User: The target is a peptidoglycan-recognition protein from Obtectomera: MATAQIALFLVVVTVSQFRFTVADCDAVSIEKWGGSPLNRSKELSRPVKIAVVQHTVTPECSTDAECEEAVRFIREMQIKNGFDDIAQSFVVGGNGKVYEGAGWKVGAHTFRWNEKSIGISFVGDFREKLPTPQALQAAQKFLECSVGNKNLDEKYHLVGHLQLTATISPGAELQNLIETWPHWLSDVSILN

The starting design is a 63-residue minibinder: QRTPRQERIYEILREFFREYGLDFTIEELRRFVAGLDPDDAELFYMIMSSLSDEAIRALLEER

Structure prediction before any mutation:
Amino acid sequence: MATAQIALFLVVVTVSQFRFTVADCDAVSIEKWGGSPLNRSKELSRPVKIAVVQHTVTPECSTDAECEEAVRFIREMQIKNGFDDIAQSFVVGGNGKVYEGAGWKVGAHTFRWNEKSIGISFVGDFREKLPTPQALQAAQKFLECSVGNKNLDEKYHLVGHLQLTATISPGAELQNLIETWPHWLSDVSILN
Amino acid sequence: QRTPRQERIYEILREFFREYGLDFTIEELRRFVAGLDPDDAELFYMIMSSLSDEAIRALLEER
Repeated sequence: MATAQIALFLVVVTVSQFRFTVADCDAVSIEKWGGSPLNRSKELSRPVKIAVVQHTVTPECSTDAECEEAVRFIREMQIKNGFDDIAQSFVVGGNGKVYEGAGWKVGAHTFRWNEKSIGISFVGDFREKLPTPQALQAAQKFLECSVGNKNLDEKYHLVGHLQLTATISPGAELQNLIETWPHWLSDVSILN
Repeated sequence: QRTPRQERIYEILREFFREYGLDFTIEELRRFVAGLDPDDAELFYMIMSSLSDEAIRALLEER
């Protein structure tokens, strides 16, 4: 009786701590990197059918410490500019980690697309260069895992930010690369 | 409370939506943003990305 209760308690505590530090598909949870829970509550309708690739136009980061600081800066700047919380759904660091932003809640990353898409944003400026191989691999693994757990639809469409609105995001070099990725959709008019 | 810079960006947003409406084209948006100071253009787009159509209608009524 007491031994079984202790074992159950330890399993519950371990699972709870895991959820506080790791989000879905090995993303670093917003509470872990950001120190406070997300202040957004509207849920996306899952499975989500559109993933929008973006860049942050902030300095690149290469270590866990640098990338965590970079994502905290983005969150702080966006809140200062009147956002409820971080705008992007997920942020990808040059260290090869995916950081949970708004996650599977409605973000604020793309005008008129926020309620039916996720925004996955690479830390840096990719007009004239690509993200690190580790960042690219992490983003693709995250998307594949998200299909497997049914957060993304198995036939989801991948688009660059500039295909949806008047922005240079995700930068021409990254845009050219994602046009070779699975799920990339050239004709976005069908998404209306 | 909006900062003075944010207030200026909201005025630029009002100008855009008053001129082009909610059914603006991507080319109209691109042309309008190209006429802004680069720092204002960045903040304009960031704030615009957070707005729903309902919020824009409310913004136009606040004047």

Where do they meet?

Advisor: The site is mostly loops, including the target's Phe83, Ala108 to Arg112, Asn114 and Thr165 to Thr167, with Lys80, Asn81 and Leu162 to Leu164 in helices. Residues numbered above 63 are the target's, and the others named here are the binder's. All structures and binding changes are computed predictions, not laboratory measurements.

User: The first step is Met46Leu with Ile47Asn, in helix 3. Met46 rests on the target's Phe83, and Ile47 grazes Asn81 and Phe83. What happens?

Advisor: The pair is predicted to be damaging, and no reliable pose emerges. Both mutations may weaken the nonpolar cover over Phe83.

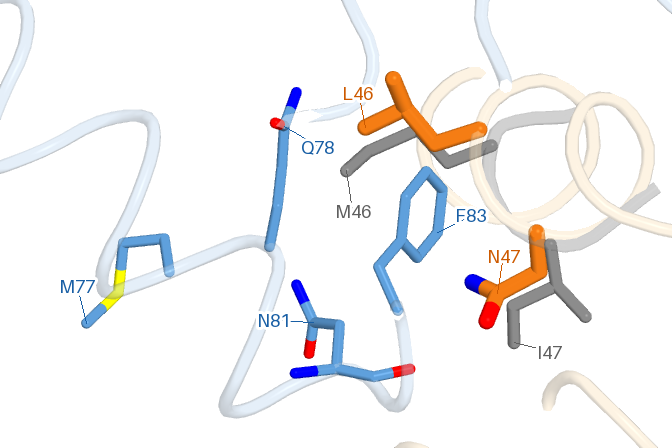
Met46Leu and Ile47Asn near the target's Asn81 and Phe83, with old side chains gray, new ones orange and target residues blue. Each close-up shows one of several predicted models, with close polar atoms joined by dashes; a bond that most other predictions lack is treated as absent in the text.

User: What about Leu29Ala and Ile56Val? Leu29, in helix 2, packs against Ala166, and Ile56, in helix 4, against Phe111.

Advisor: Predicted affinity is higher, making this the best design so far. Ala29 only brushes Ala166, while Val56 keeps Phe111. Elsewhere, Asp23 gains a salt bridge to Arg112, Ile26 meets Leu164, and Ser49 hydrogen-bonds to the His109 backbone. Smaller side chains may let the binder settle differently.

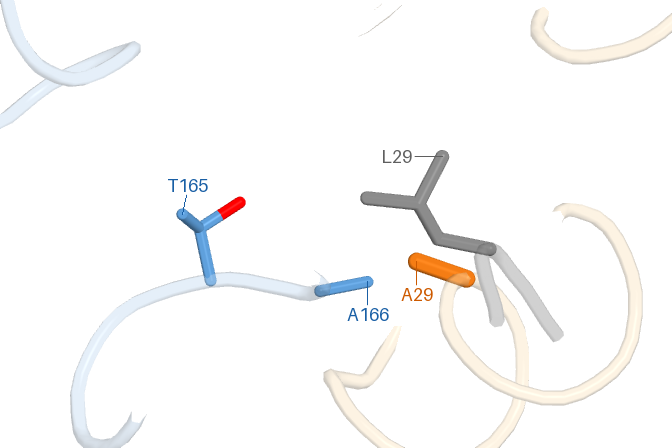
Leu29Ala beside the target's Thr165 and Ala166.

User: On that design, Tyr45Phe and Ile47Gly? Tyr45 hydrogen-bonds to the Ala166 backbone and lies against Ala166 and Thr167. Ile47 skims Phe83.

Advisor: These are expected to reduce affinity greatly, leaving the pose uncertain. Phenylalanine has no hydrogen-bonding side chain, and glycine may loosen helix 3; either could be responsible.

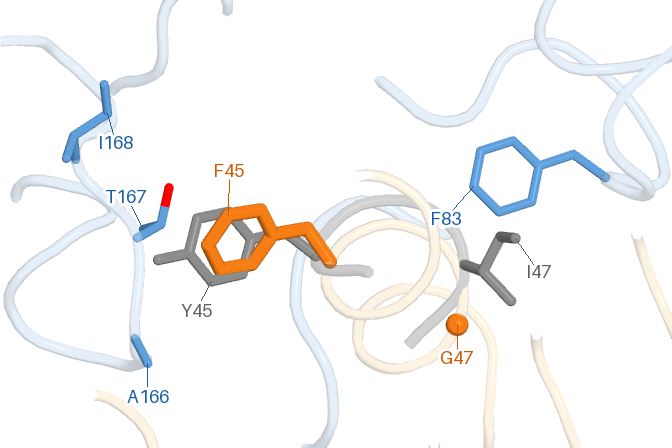
Tyr45Phe and Ile47Gly with the target's Phe83, Ala166 and Thr167.

User: And Tyr45Asn, at that same Ala166 contact, with Val56Lys, where valine touches Phe111?

Advisor: Predicted affinity is far lower, with no dependable pose. Lysine may bring an unwelcome charge to the nonpolar cluster around Phe111, though this step cannot separate the mutations.

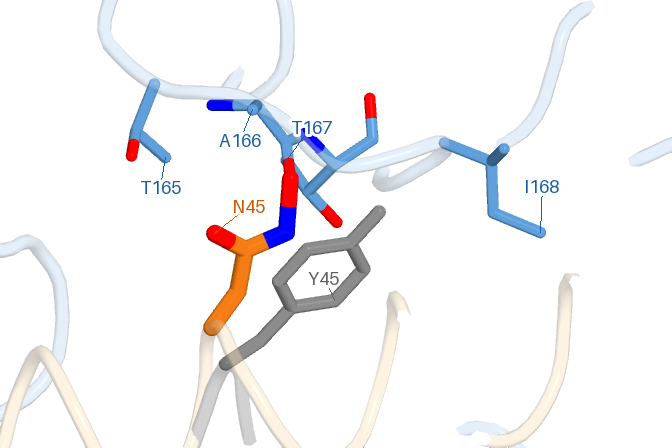
Tyr45Asn near the target's Ala166 and Thr167.

User: Next come Gln6Asn and Asp53Trp. Gln6, in helix 1, hydrogen-bonds to the Lys80 backbone. Asp53, in helix 4, forms a salt bridge with Arg112.

Advisor: Together they are predicted to be very damaging. Asn6 bonds to the Asn81 backbone instead, and Trp53 finds no lasting contact. Phe24 now touches Arg112, but that arginine loses its bridges to both positions 53 and 23, the likely main cost.

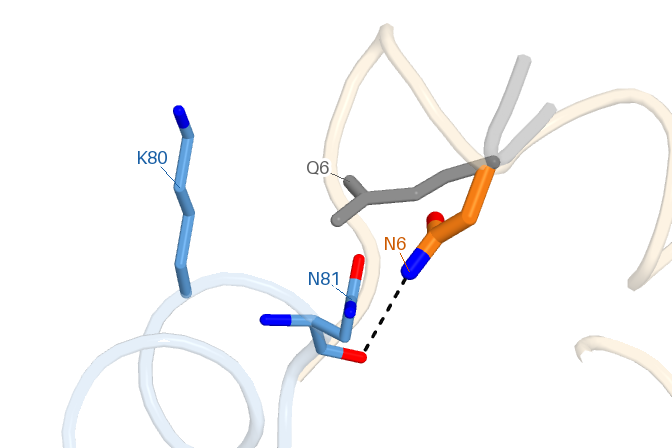
Gln6Asn beside the target's Lys80 and Asn81.

User: How about Arg30Thr and Met48Pro? Arg30, in helix 2, lightly touches Leu162, Thr165 and Ala166. Met48, in helix 3, leans on Phe111.

Advisor: A large drop in affinity is predicted, and the binder cannot be placed with confidence. Proline lacks a backbone NH and probably distorts helix 3, though Thr30 may contribute.

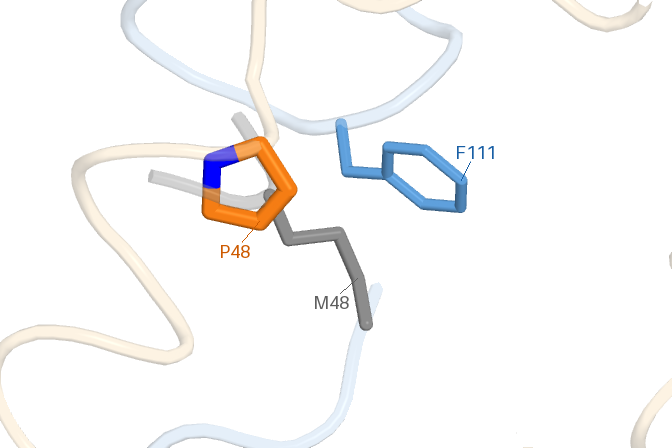
Met48Pro next to the target's Phe111.

User: Gln6Gly and Leu22Phe? Gln6 has its Lys80 bond, and the backbone of Leu22, in a loop, hydrogen-bonds to Arg112.

Advisor: Predicted affinity is lower. Phe22 keeps the backbone bond and adds packing on Arg112, and Ile26 reaches Ala166, but Gly6 loses touch with the target. The lost bond, or a floppier helix 1, may outweigh those gains.

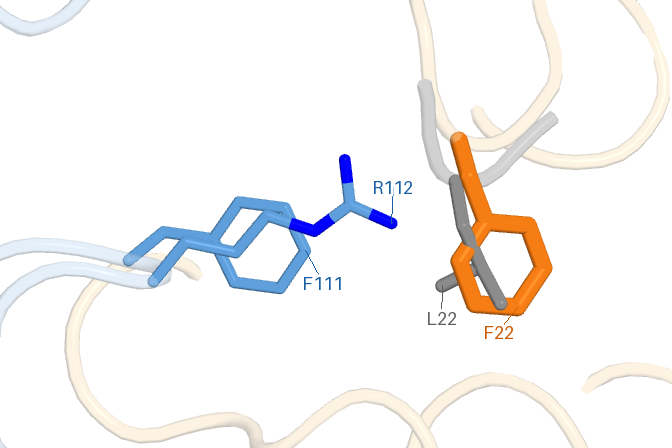
Leu22Phe by the target's Phe111 and Arg112.

User: What of Ile26Leu and Ser52Asp? Ile26, in helix 2, sits against Leu164 and Thr165, while the loop residue Ser52 grazes Phe111.

Advisor: They are expected to enhance affinity, and both join the best design so far. Leu26 and Asp52 touch the same residues as before, so the contacts do not explain the gain.

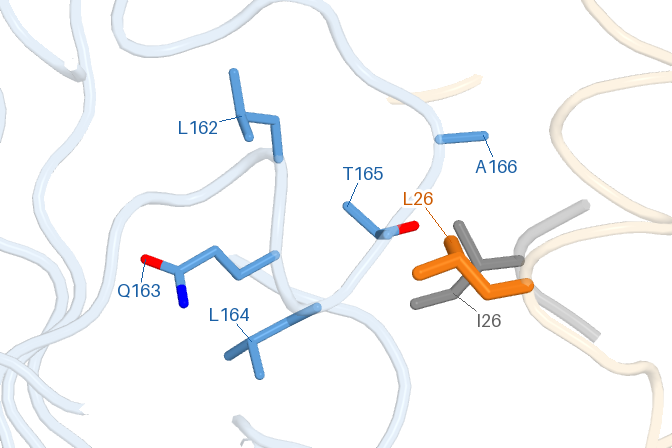
Ile26Leu beside the target's Leu164 and Thr165.

User: Now Ala29Leu, Met46Lys and Ser49Ile. Ala29 brushes Ala166, and Met46 covers Phe83. Ser49, in helix 3, packs against His109 and Thr110, bonds to the His109 backbone, and bonds through its own backbone to Asn114.

Advisor: The trio is predicted to be severely damaging, with no trustworthy pose. Leu29 merely restores the starting residue, so suspicion falls on a charge against Phe83 and a branched side chain replacing serine's small hydroxyl group.

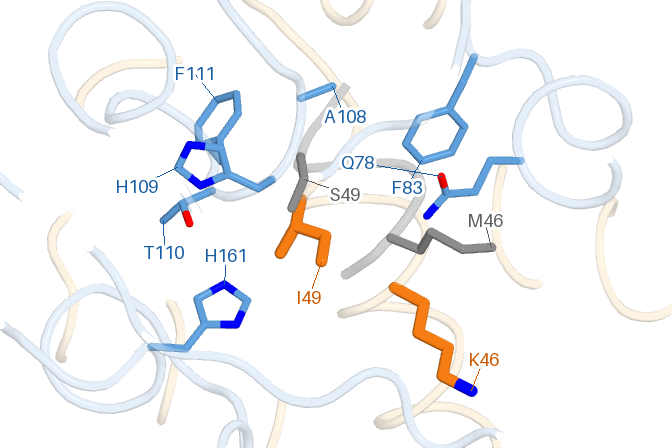
Ser49Ile and Met46Lys near the target's Phe83, His109 and Thr110.

User: Leu22Ile and Asp53His? Both old residues engage Arg112, by backbone bond and salt bridge respectively.

Advisor: Predicted affinity is much lower. Ile22 retains its bond and Phe24 adds a backbone bond to Arg112, but His53 only skims Phe111 and Arg112, and Leu26 leaves Leu164. As with tryptophan, losing the negative charge at 53 is the probable cause.

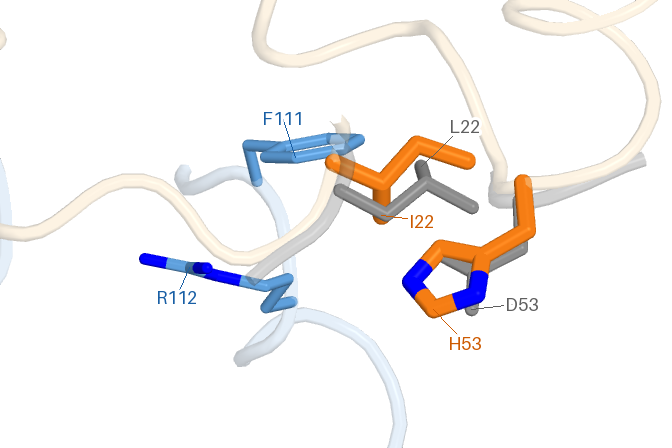
Leu22Ile and Asp53His with the target's Phe111 and Arg112.

User: What if Ser49Ile, at the His109 contact, comes with Leu51Val? Leu51 lies in a loop, against Phe111.

Advisor: This is expected to reduce affinity sharply, and no clear pose results. Isoleucine is common to both steps, suggesting crowding at 49, although valine may also reach Phe111 less well.

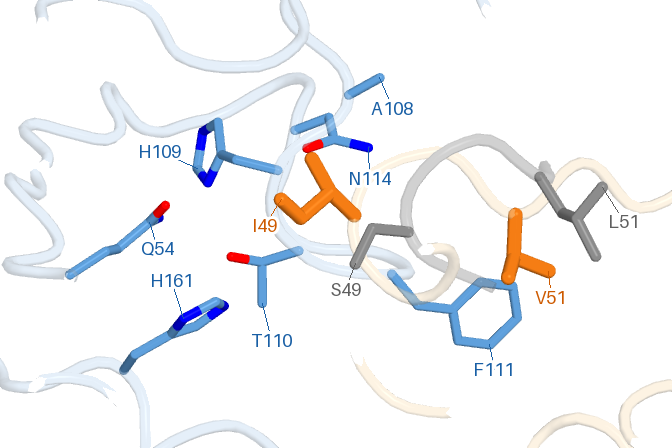
Ser49Ile and Leu51Val, laid onto the earlier design's pose, near the target's His109, Thr110 and Phe111.

User: Phe44Lys and Ser50Ala, both in helix 3? Phe44 has no stable target contact, and Ser50 sits on Phe83.

Advisor: Predicted affinity falls steeply, and the pose becomes unreliable. Alanine is a modest change, so Lys44 may be disrupting the binder's own packing, but the contacts cannot show that.

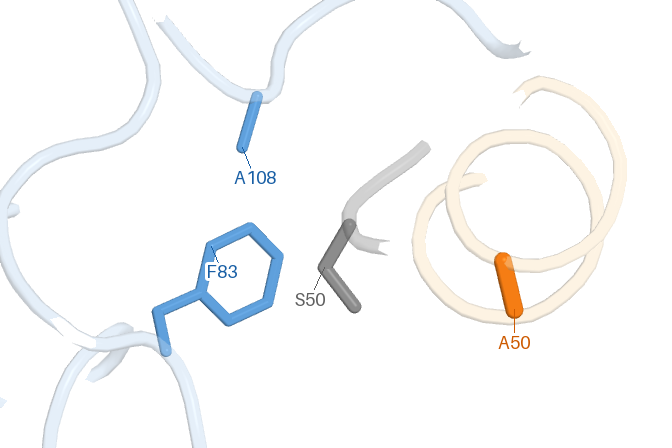
Ser50Ala, laid onto the earlier design's pose, beside the target's Phe83 and Ala108.

User: Then Arg5Asn, Pro38Glu and Tyr45Asn. Arg5, in helix 1, and Pro38, in helix 3, make no steady target contact. Tyr45 still bonds to Ala166 and packs there and on Thr167.

Advisor: The combination is predicted to be advantageous and becomes the best design so far. Asn5 stays clear of the target, Glu38 forms a salt bridge with Arg127, and Asn45 keeps the Ala166 backbone bond without the ring's packing. Ser49 shifts its bond from the His109 backbone to Ala108's. The new bridge plausibly helps, though no mutation is isolated. Since Asn45 fits here, Val56Lys looks the likelier cause of the earlier loss.

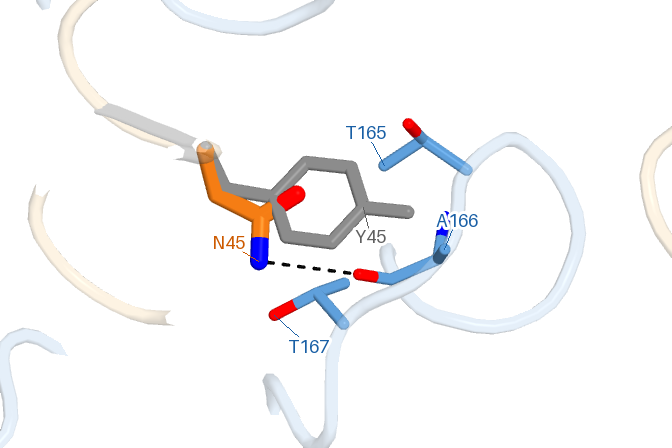
Tyr45Asn beside the target's Thr165, Ala166 and Thr167.

User: From there, Met48Leu and Ser50Ala, whose old residues touch Phe111 and Phe83 respectively?

Advisor: They are predicted to be tolerated, with about the same affinity, and are not carried forward. Both contacts persist, although Asp23 loses its Arg112 bridge. Similar size probably preserves the fit, which also points toward Lys44 in the earlier Ser50Ala step.

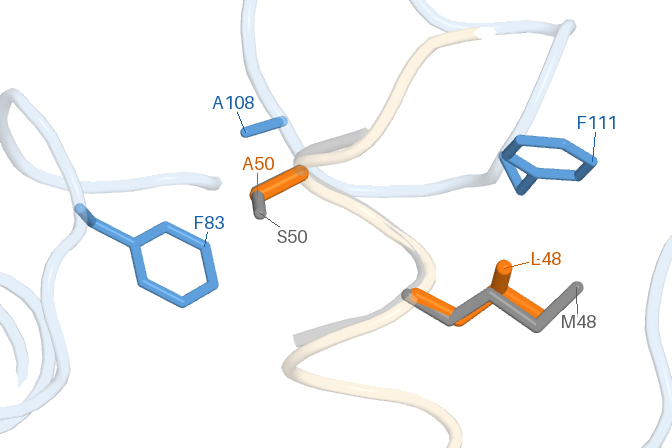
Ser50Ala and Met48Leu with the target's Phe83, Ala108 and Phe111.

User: Ser49Glu and Ser50Ile? Ser49 nestles against His109 and Thr110, bonding to Ala108 and Asn114, and Ser50 meets Phe83.

Advisor: Predicted affinity is far lower, without a credible pose. Both replacements are larger, and there is probably little room here.

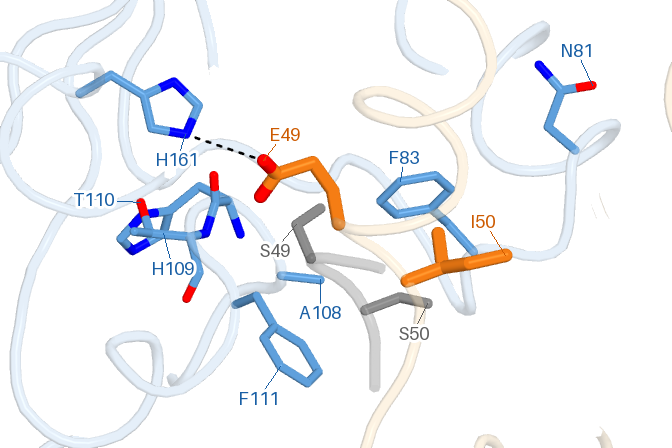
Ser49Glu and Ser50Ile near the target's Phe83, Ala108, His109 and Thr110.

User: And Phe17Val with Met48Ala? Phe17, from helix 1, and Met48 both press on Phe111.

Advisor: These are expected to reduce affinity. Val17 loses contact, Ala48 hardly reaches Phe111, Leu51 slips off it, and Asp23 loses its bridge. Asn5 and Gln6 gain contacts with Asn81, and Phe24 with Arg112, but these apparently cannot offset the thinner cover on Phe111.

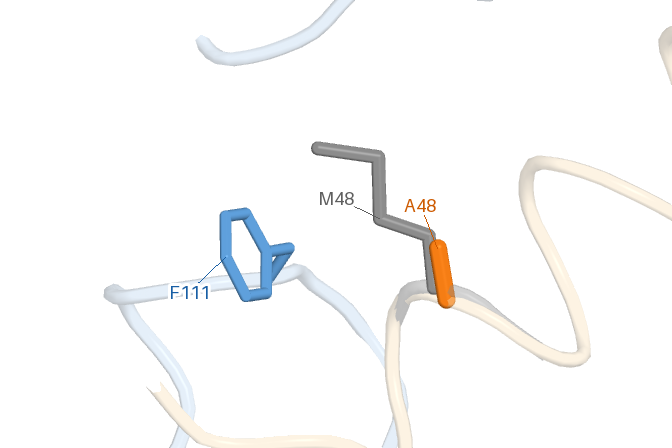
Met48Ala beside the target's Phe111.

User: Which design is best overall?

Advisor: The one carrying Arg5Asn, Ile26Leu, Leu29Ala, Pro38Glu, Tyr45Asn, Ser52Asp and Ile56Val. Its interface is confidently modelled, and its predicted affinity is far higher than at the start.

Its sequence is: QRTPNQERIYEILREFFREYGLDFTLEEARRFVAGLDEDDAELFNMIMSSLDDEAVRALLEER

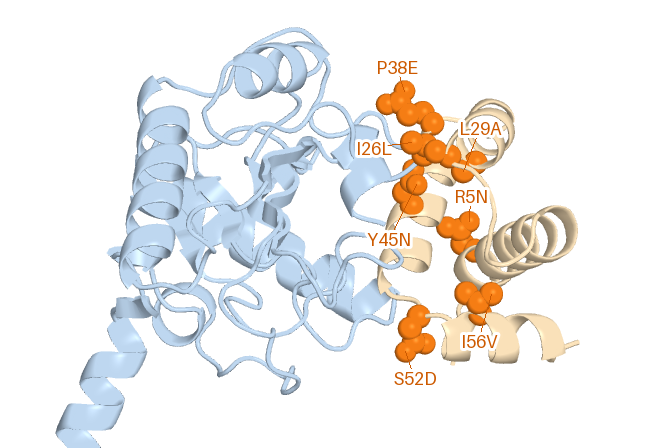
The final complex, with the target pale blue, the binder pale orange and side chains that differ from the start as orange spheres.

User: What does this target want from a binder?

Advisor: The predictions favor a nonpolar cluster around the target's Phe111, built from Phe17, Phe24, Met48 (or leucine), Leu51 and Val56. They favor acidic partners for its arginines: Asp53 especially, and Asp23, at Arg112, and Glu38 at Arg127. Helix 3 does best with Met46 on Phe83, serine at 49, and serine or alanine at 50. Gln6, Arg30 and Asn45 supply hydrogen bonds to the target's backbone, while Leu26 packs on Leu164 and Thr165.

Because the mutations come in groups, individual blame is inferred. Still, the predictions argue against bulk at 49 and 50, lysine at 44, 46 or 56, proline or glycine in the middle of helix 3, removing the charge at 53, and shrinking Phe17 and Met48 together.